# Shaping an antibody Fv against NrdH-redoxin

A loop lysine, just ahead of a closely spaced pair of cysteines, marks the site on NrdH-redoxin where this antibody Fv sits. The starting design meets it with a salt bridge from the light chain (LC) and a backbone hydrogen bond from the heavy chain (HC).

Target sequence: MATKIIVYTKNNCPNCMRAKMLLDSCPVEVEIVEKNIEESIEAYDECVNKYESNTAPTFRINGRTIMGFNEGEIMNVLGL

Starting design: VH: QITLKESGPTLVKPTQTLTLTCTVSGFSVSSFQVHWIRQPPGKALEWLGVIFGSGSTRYNAAFMSRLTITKDNSKNQVVLTMNNMDPVDTATYYCARSGLVSGSLEYWGQGTLVTVSS VL: DIQMTQSPSSLSASVGDRVTITCKASQDITNYIAWYQQKPGKAPKLLIYDGSSRATGVPDRFSGSGYGTDFTFTISSLQPEDIATYFCQQWISREYTFGQGTKLEIK

All structures are computer models, and their binding effects are predicted rather than measured. Numbering runs sequentially along each chain, and residues without an HC or LC label belong to the target.

## Step 1: HC Val101 to Gln

In CDR-H3, HC Val101 to Gln is predicted to be a neutral change. Valine rests against Lys10 and Ile37. Glutamine gives up that packing but keeps the backbone hydrogen bond to Lys10, which may be the more important contact. Valine stays.

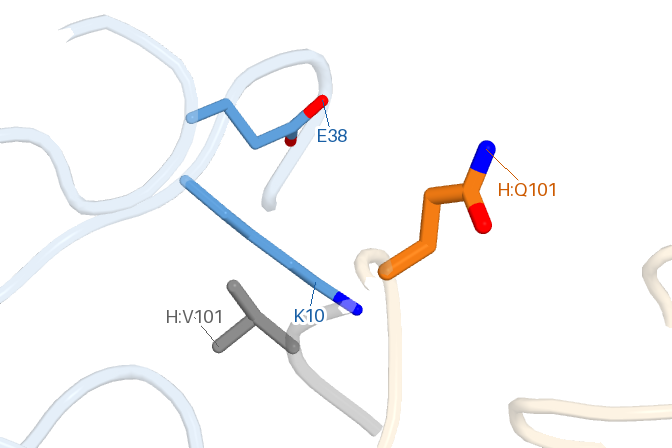
HC Val101 to Gln beside Lys10 and Glu38, with the old side chain gray, the new one orange and target residues blue. The close-ups each come from a single predicted structure, whose polar contacts are dashed; only those that persist from model to model count as bonds in the text.

## Step 2: HC Leu100 to Arg

Given HC Leu100 to Arg in CDR-H3, the variant is expected to bind better than the best design so far. Leucine only grazes Tyr44, whereas arginine lies against it and hydrogen bonds to the Ile37 backbone. A long side chain with a polar tip probably suits this mix of aromatic surface and exposed backbone. Arginine is kept.

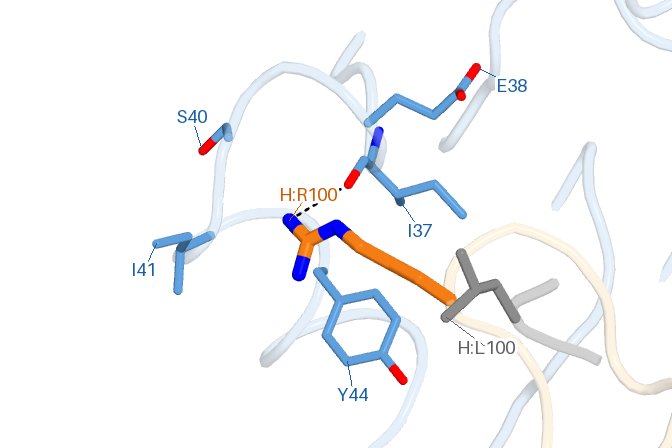
HC Leu100 to Arg, with Ile37, Glu38, Ile41 and Tyr44.

## Step 3: LC Tyr96 to Arg

Modeling suggests that the binder retains its affinity with LC Tyr96 to Arg in CDR-L3. The hydrogen bond to Asn54 disappears, as do those from LC Thr30 and LC Tyr32 to Asn15. New polar contacts elsewhere, with Asn49, Tyr51 and Glu52, may compensate. Tyrosine stays.

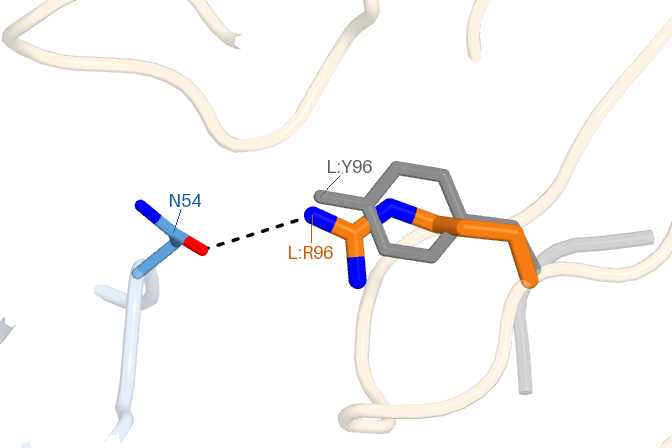
LC Tyr96 to Arg beside Asn54.

## Step 4: HC Ser54 to Thr

In CDR-H2, HC Ser54 to Thr gives a better predicted binder. Serine hardly reaches Asn49, while threonine settles against it, plausibly through its extra methyl group. Nearby, HC Arg58 gains a salt bridge with Glu52. Threonine carries forward.

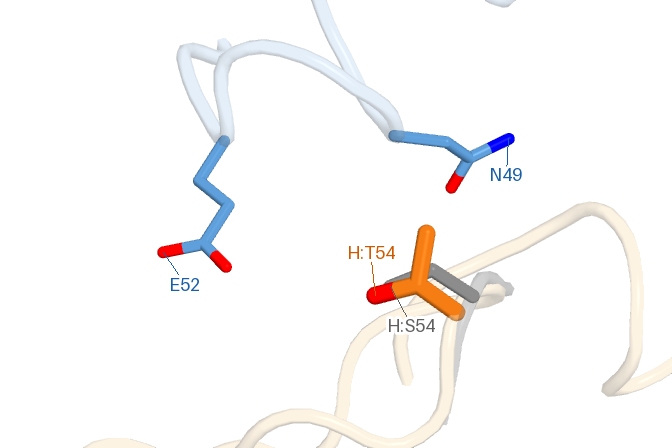
HC Ser54 to Thr, with Asn49 and Glu52.

## Step 5: HC Ser102 to Asp

Given HC Ser102 to Asp in CDR-H3, binding is expected to match the best design so far. Both residues merely brush Lys10 and Asn54, and the added negative charge forms no salt bridge with the lysine. HC Val101 gains packing against Lys10, while the LC loses contacts with Asn15 and Arg18. Serine stays.

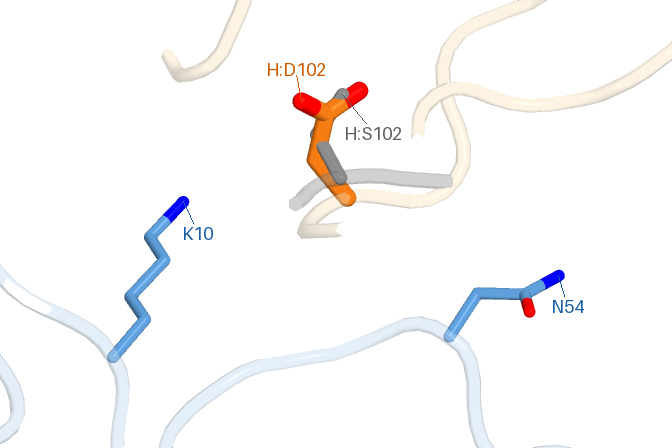
HC Ser102 to Asp, with Lys10 and Asn54.

## Step 6: HC Phe52 to Tyr and LC Thr30 to Val

Modeling suggests that the binder gains affinity with HC Phe52 to Tyr in CDR-H2 and LC Thr30 to Val in CDR-L1. Either ring lies against Glu52, and valine forfeits threonine's hydrogen bond to Asn15, so the direct contacts do not explain the gain. Elsewhere, LC Arg94 picks up hydrogen bonds to the Tyr51 and Glu52 backbones, which may outweigh lost LC packing against Arg18, Thr55 and Met67. Both substitutions are kept, their separate effects unknown.

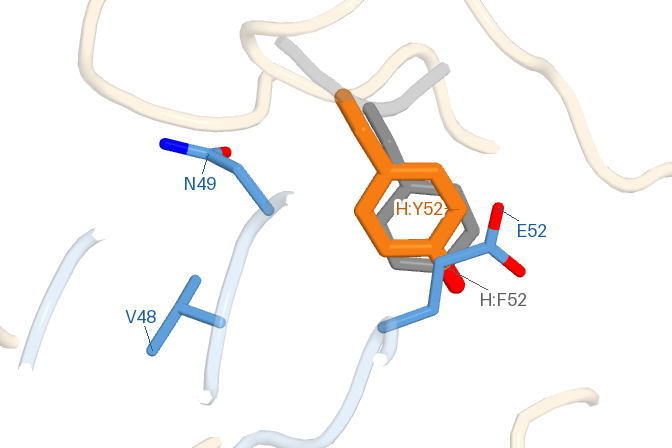
HC Phe52 to Tyr, with Val48, Asn49 and Glu52.

## Step 7: HC Tyr52 to Arg and LC Tyr32 to Gln

Across CDR-H2 and CDR-L1, HC Tyr52 to Arg with LC Tyr32 to Gln gives a far worse predicted binder. Arginine adds a salt bridge with Glu52. Glutamine still meets Thr55 but loses tyrosine's packing against Gly68 and its hydrogen bonds to Asn15 and the Ala56 and Phe69 backbones. That lost network is a likely cause, though the pairing leaves this open. Neither substitution is kept.

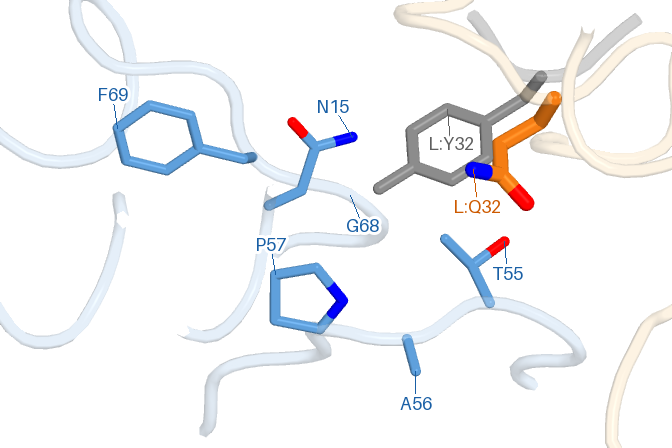
LC Tyr32 to Gln, with Asn15, Thr55, Ala56, Gly68 and Phe69.

## Step 8: HC Ser31 to Ala and HC Thr54 to Ile

Given HC Ser31 to Ala in CDR-H1 and HC Thr54 to Ile in CDR-H2, binding is expected to fall far short of the best design so far. Both positions let go of Asn49: alanine loses serine's backbone hydrogen bond, and isoleucine lies against Tyr44 instead. The pose shifts, separating HC Phe32 from Tyr44, HC Tyr52 from Glu52 and HC Gly53 from Asn49. The pair seems to unseat these loops and is dropped.

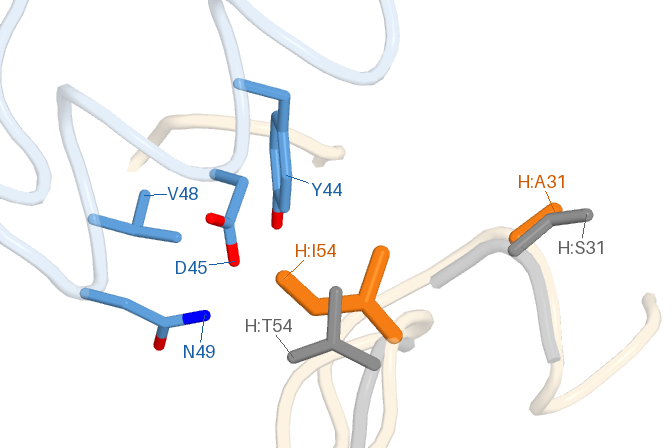
HC Thr54 to Ile and HC Ser31 to Ala, with Tyr44, Asp45, Val48 and Asn49.

## Step 9: HC Ser31 to Ile

Modeling suggests that affinity rises with HC Ser31 to Ile. The backbone hydrogen bond to Asn49 survives, and the larger side chain reaches Ile41 and Tyr44, probably covering a hydrophobic patch of helix that serine leaves open. HC Arg100 also gains a hydrogen bond to the Glu38 backbone. Isoleucine is kept.

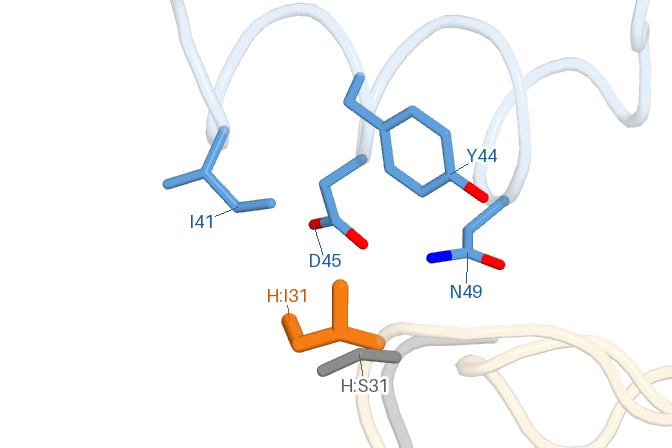
HC Ser31 to Ile, with Ile41, Tyr44, Asp45 and Asn49.

## Step 10: LC Tyr32 to Trp

In CDR-L1, LC Tyr32 to Trp is predicted to weaken binding greatly. Tryptophan still covers Thr55 and Gly68 and adds Met67, but the hydrogen bond to the Ala56 backbone is lost, along with that from LC Asn31 to Asn15. Extra ring surface apparently cannot replace tyrosine's hydroxyl and fit. Tyrosine stays.

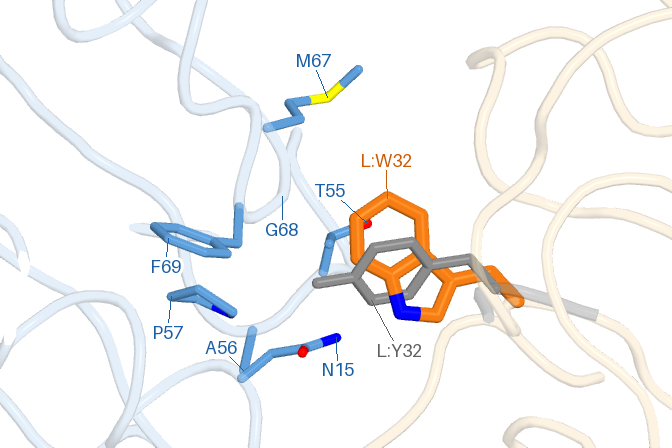
LC Tyr32 to Trp, with Asn15, Thr55, Ala56, Met67 and Gly68.

## Step 11: HC Arg100 to Ile and HC Val101 to Phe

Given HC Arg100 to Ile and HC Val101 to Phe, the variant is expected to bind less well than the best design so far. Phenylalanine packs widely, reaching Tyr8, Ile37, Cys47 and Ala56 among others. Isoleucine loses arginine's contact with Tyr44 and its hydrogen bonds to the Ile37 and Glu38 backbones. The added hydrophobic contact seems not to repay these losses, although the ring may bring its own cost. Both are dropped.

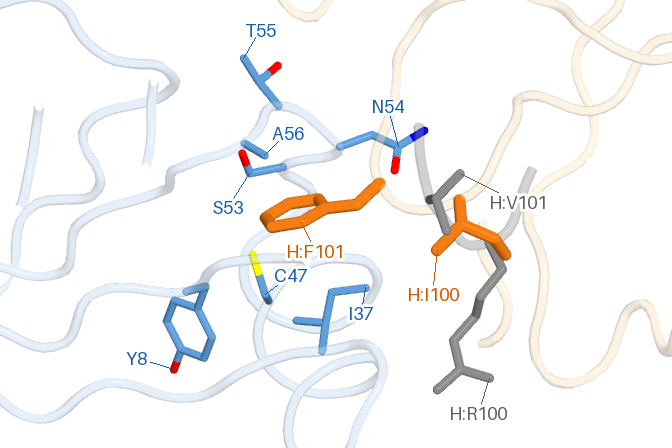
HC Val101 to Phe and HC Arg100 to Ile, with Tyr8, Ile37, Cys47, Asn54 and Ala56.

## Step 12: HC Tyr52 to His and LC Asp50 to Trp

Modeling suggests that the binder loses affinity with HC Tyr52 to His in CDR-H2 and LC Asp50 to Trp in CDR-L2. Histidine stays against Glu52 and also meets Asn49. Tryptophan replaces the Lys10 salt bridge with packing, and HC Val101 loses its backbone hydrogen bond to that lysine. Depriving Lys10 of polar partners may be the cost, but histidine could contribute. Neither is kept.

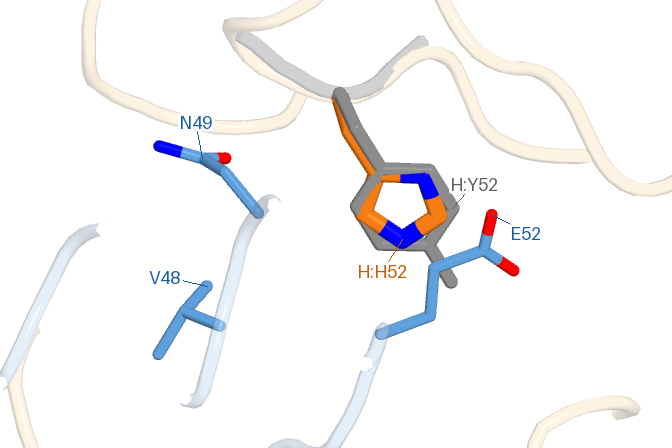
HC Tyr52 to His, with Val48, Asn49 and Glu52.

## Step 13: LC Trp91 to Tyr and LC Ile92 to Leu

In CDR-L3, LC Trp91 to Tyr with LC Ile92 to Leu gives a better predicted binder. Tyrosine only skims Asn54 and Thr55, where tryptophan packs, while leucine firms up a marginal contact with Met67. Asn54 now meets the LC Tyr96 ring and forms a backbone-to-backbone hydrogen bond with HC Gly103. Together the substitutions may let neighboring residues settle closer, and both carry forward.

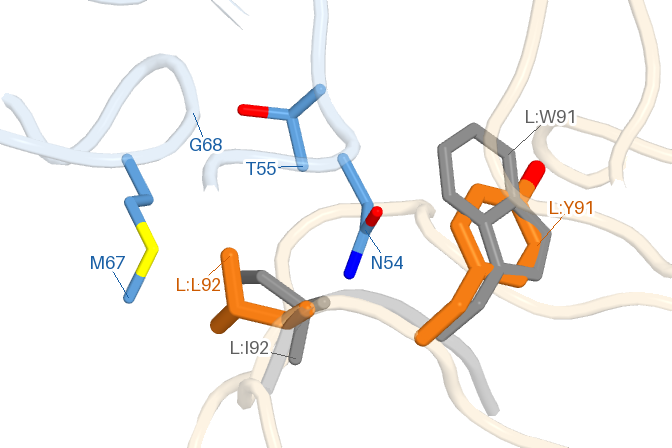
LC Trp91 to Tyr and LC Ile92 to Leu, with Asn54, Thr55, Met67 and Gly68.

## Step 14: HC Gly103 to Lys and LC Ser93 to His

Given HC Gly103 to Lys in CDR-H3 and LC Ser93 to His in CDR-L3, binding is expected to fall far below the best design so far. Glycine's backbone hydrogen bond and serine's faint contact, both with Asn54, vanish, and neither replacement engages the target steadily. Larger side chains may not fit here. Both are dropped.

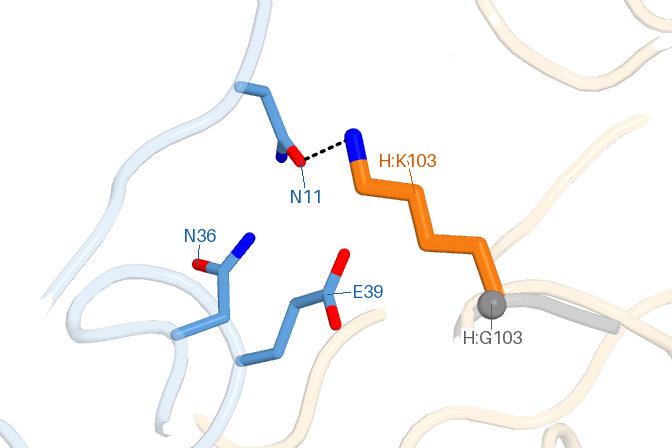
HC Gly103 to Lys, with Asn11, Asn36 and Glu39.

## Step 15: HC Ser30 to Arg and HC Gly53 to Leu

Modeling suggests that affinity drops sharply with HC Ser30 to Arg in CDR-H1 and HC Gly53 to Leu in CDR-H2. Serine grazes Asn49, whereas arginine finds no stable partner. Leucine keeps glycine's backbone hydrogen bond to Asn49 and adds packing there and at Asp45. However, HC Ile31 comes away from Ile41 and Tyr44, suggesting that added bulk displaces it. Neither substitution is kept.

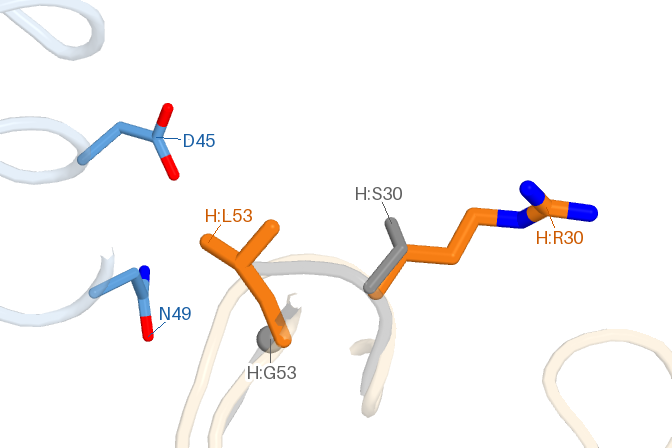
HC Gly53 to Leu and HC Ser30 to Arg, with Asp45 and Asn49.

## The resulting design

The design from step 13 is the best overall, with a confidently modeled interface and far better predicted binding than the start. It carries HC Ile31, HC Tyr52, HC Thr54, HC Arg100, LC Val30, LC Tyr91 and LC Leu92.

Final design: VH: QITLKESGPTLVKPTQTLTLTCTVSGFSVSIFQVHWIRQPPGKALEWLGVIYGTGSTRYNAAFMSRLTITKDNSKNQVVLTMNNMDPVDTATYYCARSGRVSGSLEYWGQGTLVTVSS VL: DIQMTQSPSSLSASVGDRVTITCKASQDIVNYIAWYQQKPGKAPKLLIYDGSSRATGVPDRFSGSGYGTDFTFTISSLQPEDIATYFCQQYLSREYTFGQGTKLEIK

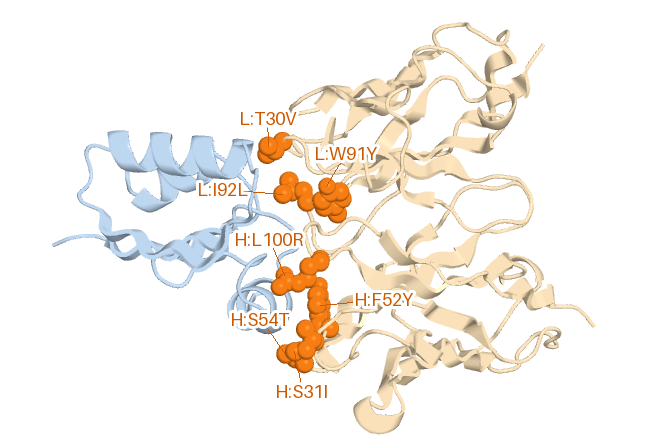
The final complex, with the target pale blue, the binder pale orange and side chains that differ from the start as orange spheres.

## What this target wants

Along the target's helix, the predictions favor a hydrophobic HC Ile31 against Ile41 and Tyr44, a compact HC Thr54 against Asn49, and a long hydrogen bond donor, HC Arg100, spanning Tyr44 and the Ile37 and Glu38 backbones. Across the site, they favor LC Tyr32, whose ring covers Thr55 and Gly68 while its hydroxyl reaches the backbone. Single substitutions support each of these choices.

Paired substitutions give less certain support to an acidic LC Asp50 facing Lys10, an aromatic HC Tyr52 at Glu52, LC Tyr91 with an aliphatic LC Leu92 near Met67, and the small HC Gly53 and HC Gly103. The predictions disfavor trading hydrogen bonds or the Lys10 salt bridge for larger hydrophobic surfaces, and adding bulk where the binder's backbone already meets Asn49 or Asn54.